Substitutions in a minibinder against a bacterial Rieske domain-containing protein

The starting design was an 84-residue minibinder that laid one strand and one helix against a bacterial Rieske domain-containing protein. All structures and binding effects here were computed, not measured.

Target sequence: MTEFVKAASVSELQPGSVKEVRINGRTLAICNVAGKCFALDNQCAHRGGPLGQGILDGENIECPWHGWRFDVKTGAVGKSANVKVVTYEVKIEGSDILVAI

Starting binder: GRREIMILLEKIVKKLKSMKVGDEAVFPFGKNKVVLEREKGRFIVDFISKEDNEILLSIVIYELSRIREYVLDFLEEAYKIENQ

Structure prediction before any mutation:
Amino acid sequence: MTEFVKAASVSELQPGSVKEVRINGRTLAICNVAGKCFALDNQCAHRGGPLGQGILDGENIECPWHGWRFDVKTGAVGKSANVKVVTYEVKIEGSDILVAI
Amino acid sequence: GRREIMILLEKIVKKLKSMKVGDEAVFPFGKNKVVLEREKGRFIVDFISKEDNEILLSIVIYELSRIREYVLDFLEEAYKIENQ
Repeated sequence: MTEFVKAASVSELQPGSVKEVRINGRTLAICNVAGKCFALDNQCAHRGGPLGQGILDGENIECPWHGWRFDVKTGAVGKSANVKVVTYEVKIEGSDILVAI
Repeated sequence: GRREIMILLEKIVKKLKSMKVGDEAVFPFGKNKVVLEREKGRFIVDFISKEDNEILLSIVIYELSRIREYVLDFLEEAYKIENQ
């Protein structure tokens, strides 16, 4: 069953940044693109690199291990069906960033 | 196959190492193309559809020492797309 769970406070996630968060046994990469937040599985689809330790460049998270650029909206590298991670619905309530898990 | 990937890899690696900031280079790959861009402090390597110019794959490389490894992995994924 999917429920919204607090992942972070808005103050912890500055625009243009990405971070790892651990929620209910899962590790996610959450990022802030000009005030809009997105959440993806943290494990890079290529070789498991930690996306939340990478760099957010515009609307792409760059994996720190091999540089794959994941679109934060789709979870995919470009239009690839093979290099893709799961995305999660995000909403902001007050100062809380909530993720549907 | 593998031999063709390795030949293209060497061409791309050589080109990336010679590019200056602002340079762009294009290599055909199957029905599509590999586009190289040199930016300040980094390289962008894209696999782009010739049909509609959509980006099919994209990587960034910050370190010269990582170019060969990253481009090889990239070309192997591009090869899979070409042989779907």

The binder's fourth strand paired with a target strand, with backbone hydrogen bonds from S58 to target R69 and from V60 to target G67. Binder L57, I59, F74 and E77 gathered around target W68, while Y70 on the second helix met the target loop holding W65 and H66. Binder R42 formed salt bridges with target D57 and E62. Substitutions below always refer to the binder.

1. Tried S58->D + V60->A + Y70->F; predicted binding to the target dropped. Both strand-pairing residues changed, along with the helix residue facing target W65. No reliable bound arrangement emerged, so the new contacts were unknown and no single substitution could be blamed. The start remained the working design.

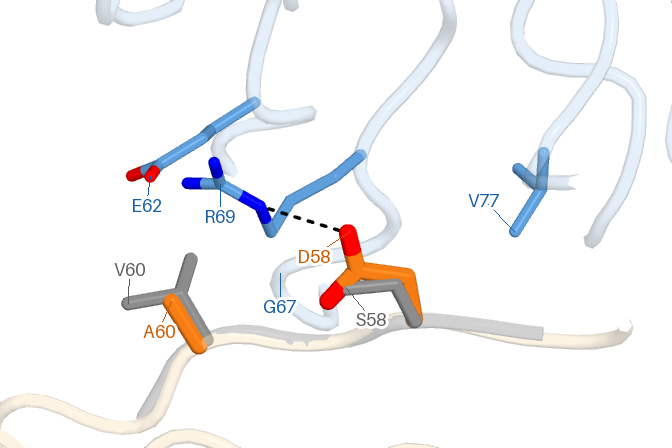
S58->D and V60->A near target E62, G67 and R69, with old side chains gray, new ones orange and target residues blue. Only one of the repeated predictions is pictured each time, with dashes for its possible hydrogen bonds; a bond that most other predictions lack is treated as absent in the text.

2. So here was the deal with I44->T + V60->I + E77->Y: it was predicted to bind far worse. I44 had only grazed target R69, V60 had rested on target E62, G67 and R69, and E77 on target W68 and V83. The variant could not be placed with confidence, leaving the cause open.

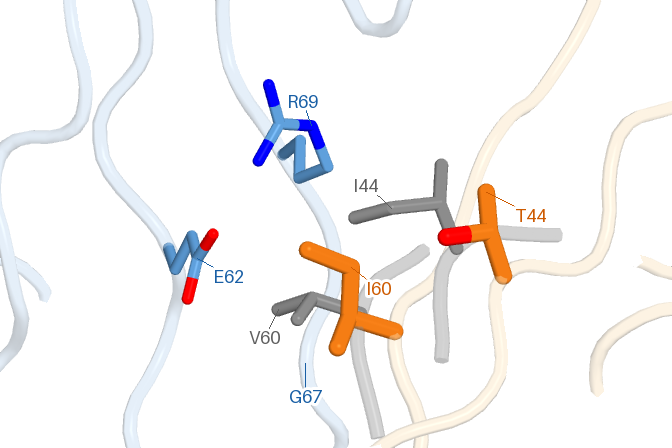
V60->I and I44->T beside target E62, G67 and R69.

3. Under V60->A alone, the modelled interaction was disfavoured. Alanine has two fewer methyl groups than valine, so it plausibly gave up some packing against target E62, G67 and R69, though there was no trustworthy complex to check.

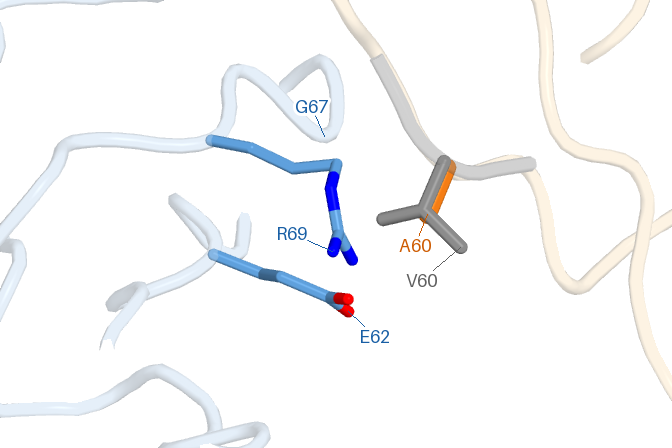
V60->A beside target E62, G67 and R69.

4. Modeling suggested that, upon V60->A + Y62->R + Y70->F, the binder gained a great deal of affinity. In the loop after the fourth strand, R62 still leaned on target I55 and replaced tyrosine's hydrogen bond to target E62 with a salt bridge. F70 gave up the hydrogen bond to the backbone of target W65, but packed against target G67 as well as W65 and H66. A60 stopped packing on target G67 while keeping the backbone bond. Since V60->A alone had hurt, the gain probably came from the other two substitutions or from the combination. This became the working design.

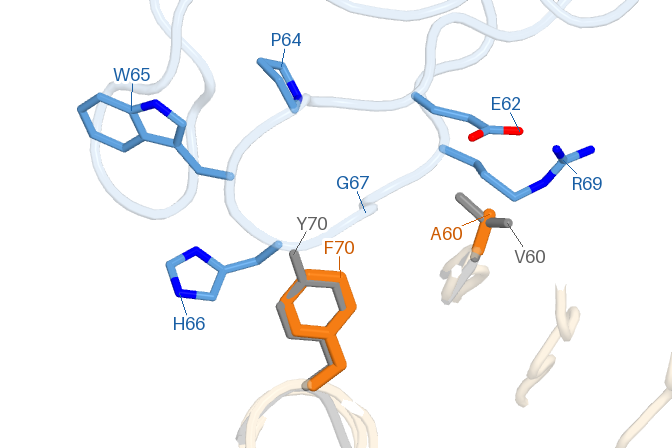
V60->A and Y70->F among target E62, W65, H66, G67 and R69.

5. Here S58->D + F70->Y sharply lowered predicted binding. D58 made a salt bridge with target R69, and Y70 regained its bond to target W65 but left G67. Elsewhere, binder I44 came off target R69, and binder L56 lost a backbone bond to target K79. The added polar contacts apparently could not cover those losses.

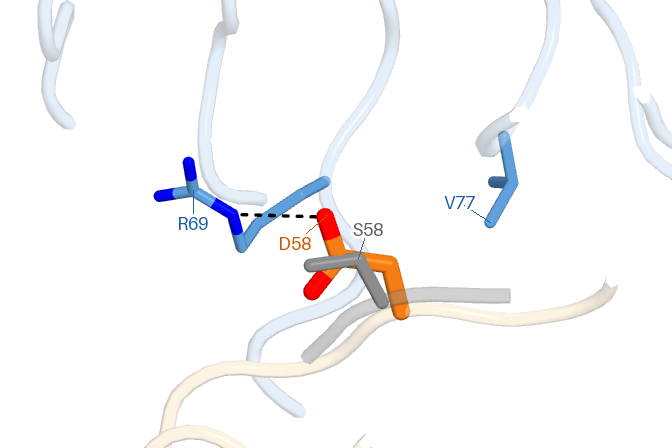
S58->D next to target R69 and V77.

6. Computed against the working design, I5->M + E39->S came out positive for binding. Neither position, on the first helix and second strand respectively, touched the target steadily before or after. Binder R62 gained a salt bridge to target D57, and binder D73 and E77 gained packing on target H66 and H46 respectively, while some contacts with target E62, K79 and V83 lapsed. The effect was presumably indirect. Both substitutions were carried forward.

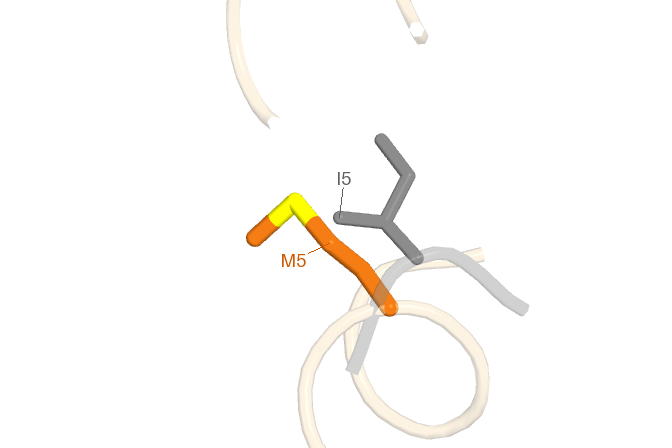
I5->M, with no target residue near enough to draw.

7. Tried S58->V + F70->H; binding fell steeply, per the model. V58 kept the strand pairing but had no hydroxyl for serine's additional hydrogen bond to target R69. H70, smaller and more polar than phenylalanine, held target H66 but let go of W65 and G67. Either loss could have mattered.

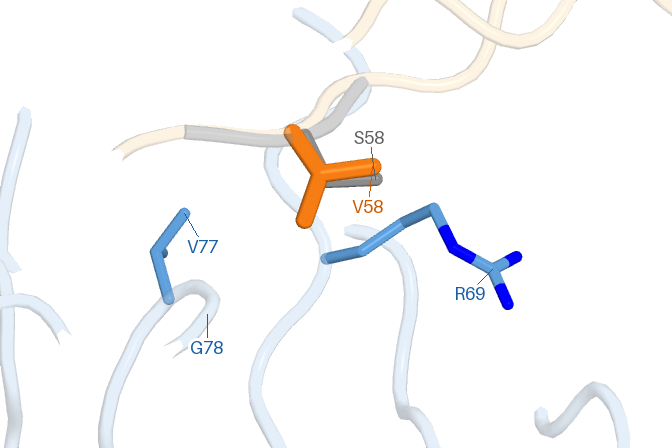
S58->V near target R69, V77 and G78.

8. The deal with L56->Y + R62->K + D73->G was much weaker predicted binding. Y56, on the fourth strand, engaged target K79 and S80, which leucine had only brushed. But K62 made neither of arginine's salt bridges to target D57 and E62, and G73 lost aspartate's contacts with target H46, R47 and H66. Glycine may also have loosened the second helix.

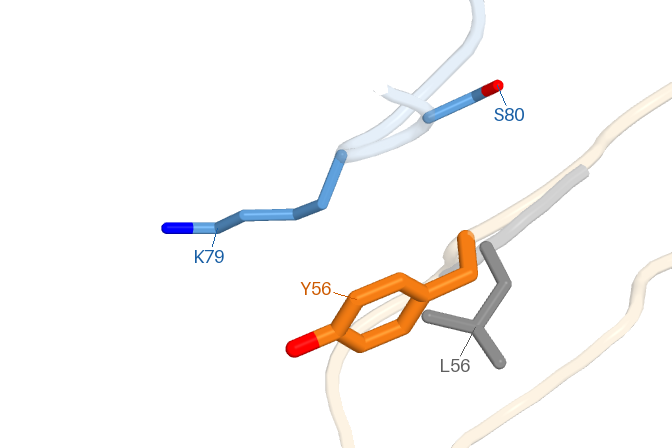
L56->Y beside target K79 and S80.

9. Under R42->K, the computed interaction was essentially unaffected. Lysine on the third strand kept the salt bridge to target D57, suggesting that either positive side chain could serve there. The working design kept R42.

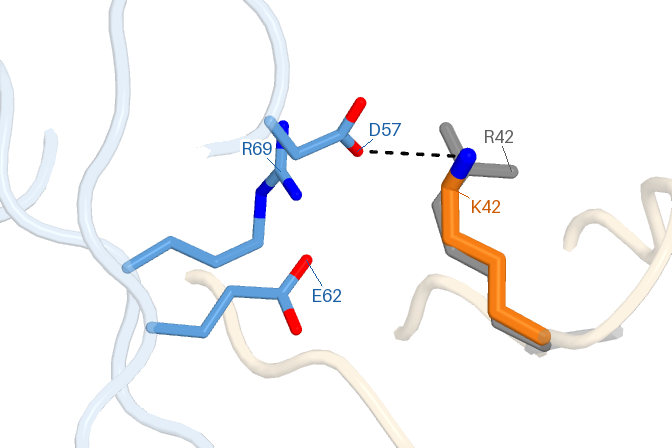
R42->K near target D57, E62 and R69.

10. Modeling suggested that, upon L57->I + A60->F + R66->Q, the binder lost much of its affinity. L57 had packed against target W68, A60 against target E62 and R69, and R66 had bonded to the backbone of target W65. Phenylalanine may have crowded the paired strands, but without a dependable complex that remained a guess.

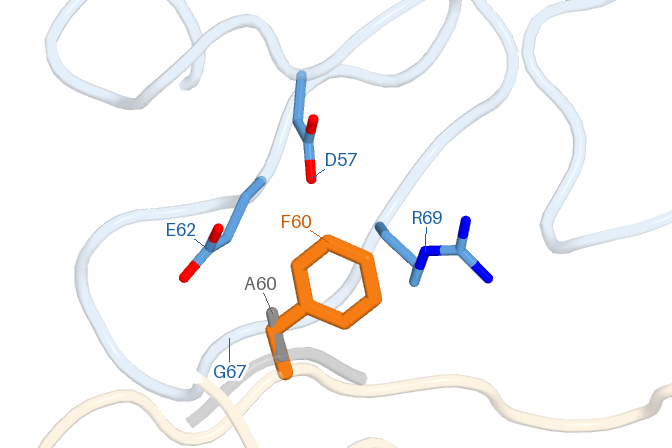
A60->F among target D57, E62, G67 and R69.

11. Here P28->D + S39->E lowered expected binding. These positions, on the first and second strands, made no lasting target contact in either form. Binder R62 lost its bridge to target D57, though binder R42 regained one to target E62. The contacts did not clearly explain the result.

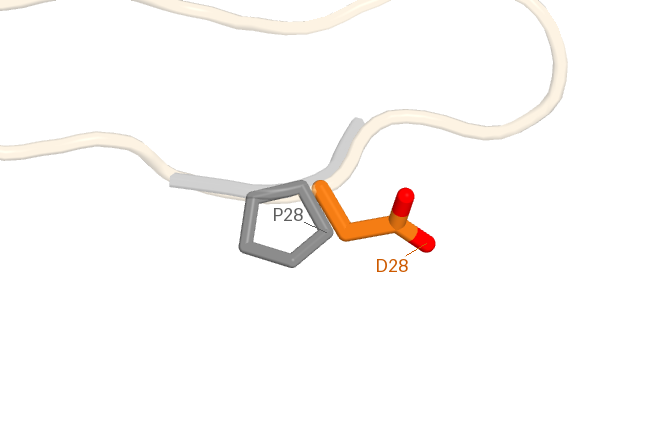
P28->D, with no target residue within drawing range.

12. Computed against the working design, E77->Y was positive for binding. This second-helix position kept target W68 and traded target H46 for V83, while binder F74 came off W68. An aromatic ring probably suited that hydrophobic patch better than a carboxylate. Y77 was carried forward; any benefit it offered in variant 2 had been hidden in that combination.

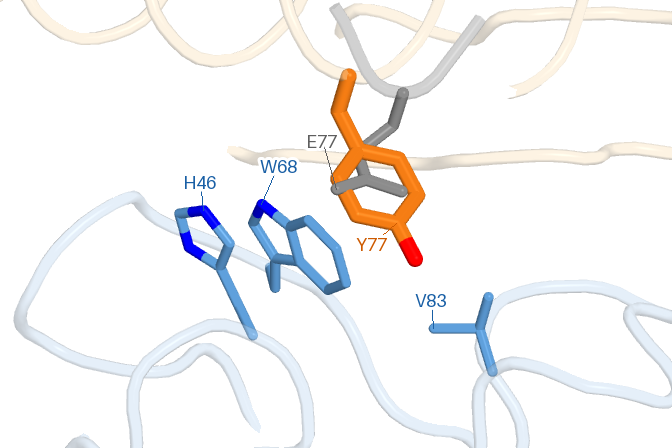
E77->Y beside target H46, W68 and V83.

13. Tried L56->V + R62->Y + Y77->H; modelled binding dropped a long way. Position 56 stayed at the fringe of the interface. Y62 offered target E62 packing and a hydrogen bond in place of the salt bridges to target D57 and E62, and H77 reached target W68 but not V83. Lost charge pairing and thinner hydrophobic cover were both plausible causes.

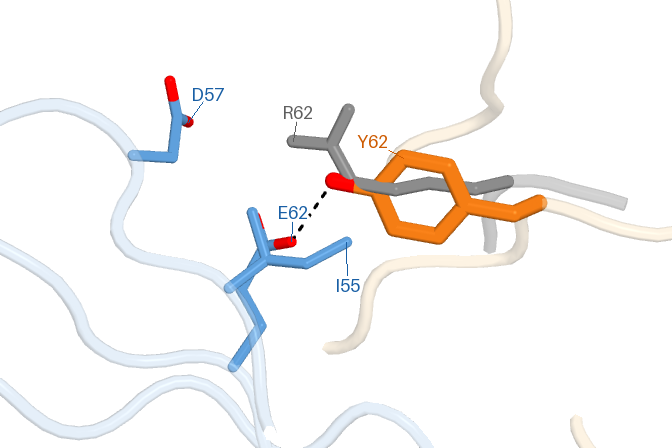
R62->Y near target I55, D57 and E62.

14. The story with I55->D + F70->Y was weaker predicted binding. In a binder loop, D55 lost isoleucine's packing on target G78 and its backbone bond to target K79. Y70 again swapped target G67 for a bond to the W65 backbone, and binder R66 lost its own bond to that backbone, so the hydroxyl may merely have displaced another donor.

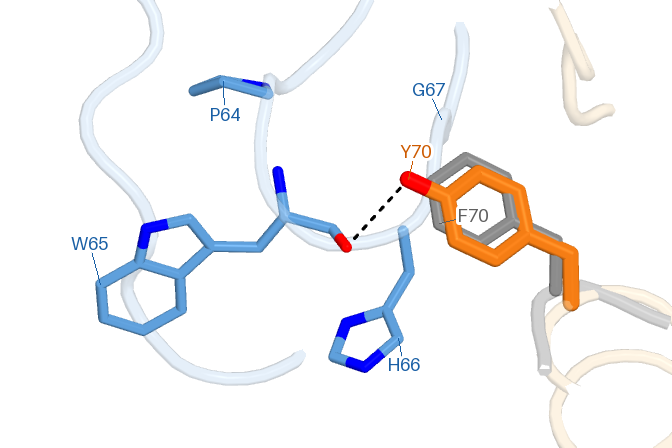
F70->Y against target P64, W65, H66 and G67.

15. Under I59->L, the predicted interaction was disfavoured. Leucine on the fourth strand still lay against target G67 and W68, but binder I55, R62 and F70 lost contacts with target G78, D57 and W65 respectively. Beta-branched isoleucine favours strands and may have seated the whole interface better.

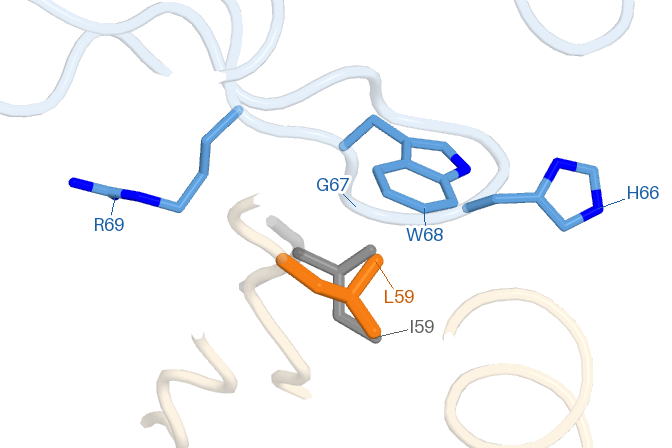
I59->L beside target H66, G67, W68 and R69.

16. Modeling suggested that, upon F70->T, the binder lost affinity. Phenylalanine had spanned target W65, H66 and G67, whereas threonine hardly reached H66. This single substitution suggested that the target loop needed a broad side chain to cover it.

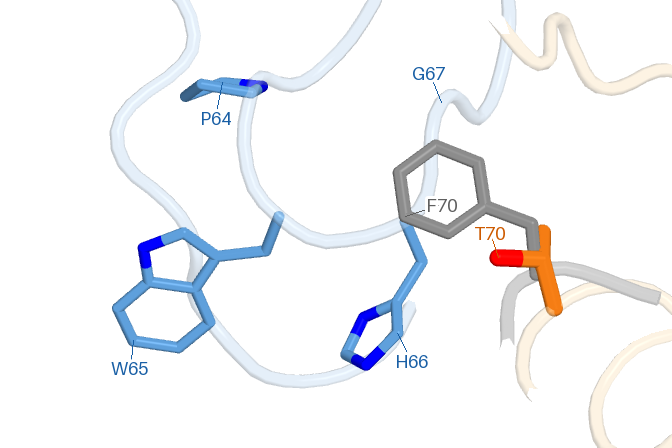
F70->T against target P64, W65, H66 and G67.

17. Here D73->L greatly lowered computed binding. Leucine still touched target H66 but could not replace aspartate's hydrogen bond to target H46. The two side chains are similar in shape, so polarity was probably what counted beside these histidines.

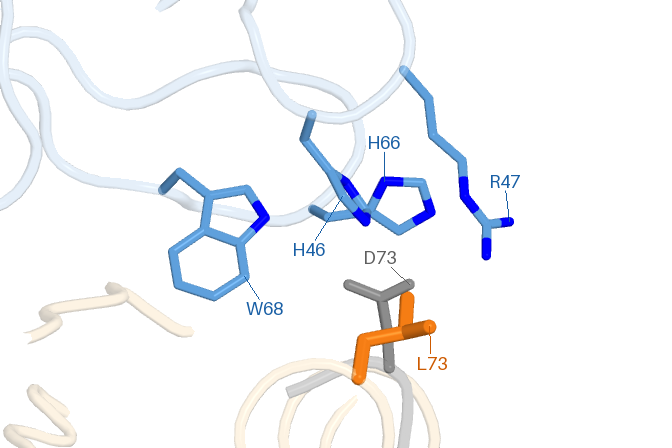
D73->L among target H46, R47, H66 and W68.

18. Computed against the working design, R62->H + Y77->E was strongly negative for binding. Shorter and mostly neutral, H62 hydrogen-bonded to target E62 but bridged neither acid. E77 touched target W68 and V83 just as tyrosine had, although variant 12 had suggested that glutamate was the poorer partner there.

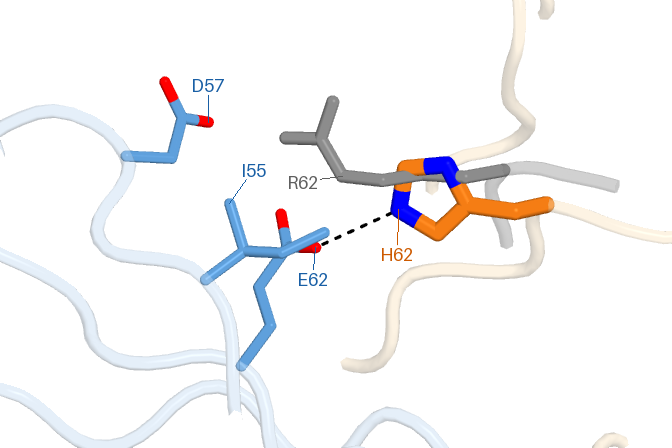
R62->H near target I55, D57 and E62.

19. Tried R66->F + Y77->V; binding dropped, per the model. F66, on the second helix, lost the bond to the backbone of target W65 and found no stable replacement. The smaller V77 kept target W68 but missed V83. Binder D73 also lost its hydrogen bond to target H46, so several losses may have contributed.

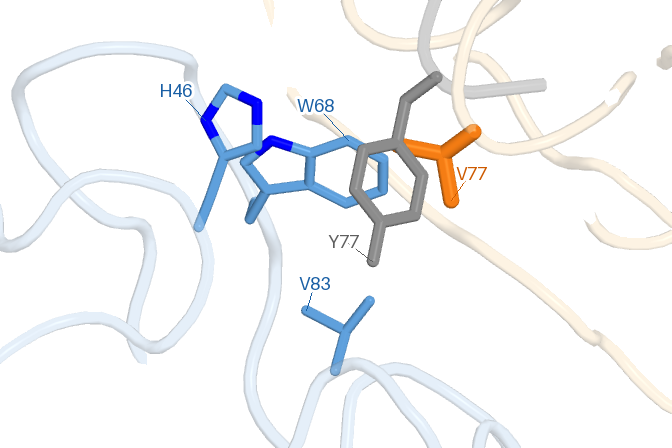
Y77->V beside target H46, W68 and V83.

The best design overall was variant 12, carrying I5->M + E39->S + V60->A + Y62->R + Y70->F + E77->Y. It was predicted to bind far better than the start, with a confidently modelled interface.

Final binder: GRREMMILLEKIVKKLKSMKVGDEAVFPFGKNKVVLERSKGRFIVDFISKEDNEILLSIAIRELSRIREFVLDFLEYAYKIENQ

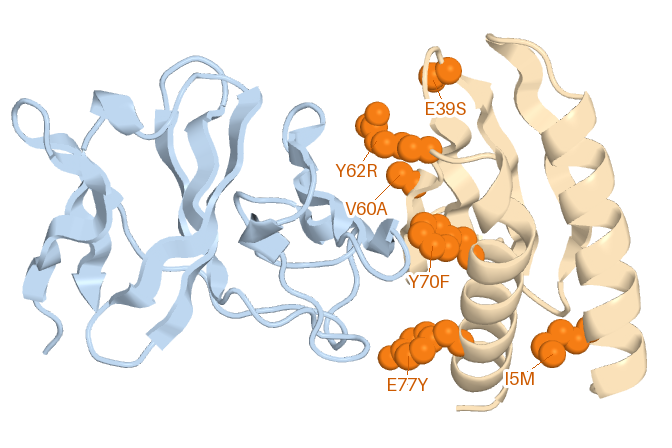
The final complex, with the target pale blue, the binder pale orange and side chains that differ from the start as orange spheres.

The predictions favoured a binder strand paired with target G67 to R69, with serine at 58 bonding to target R69 and isoleucine rather than leucine at 59. Alanine at 60 succeeded only alongside binder R62 and F70, and variants with residues larger than valine there fared badly. Target D57 and E62 appeared best served by arginine at binder 62, though it was never changed alone, while binder 42 accepted arginine or lysine.

On the binder's second helix, the predictions favoured phenylalanine at 70 over target W65 to G67, aspartate at 73 beside target H46 and H66, and tyrosine at 77 on target W68 and V83. They argued against a small or polar residue at 70, leucine at 73, and giving up the salt bridges from 62. Binder M5 and S39 were worth keeping as a pair, although neither steadily touched the target.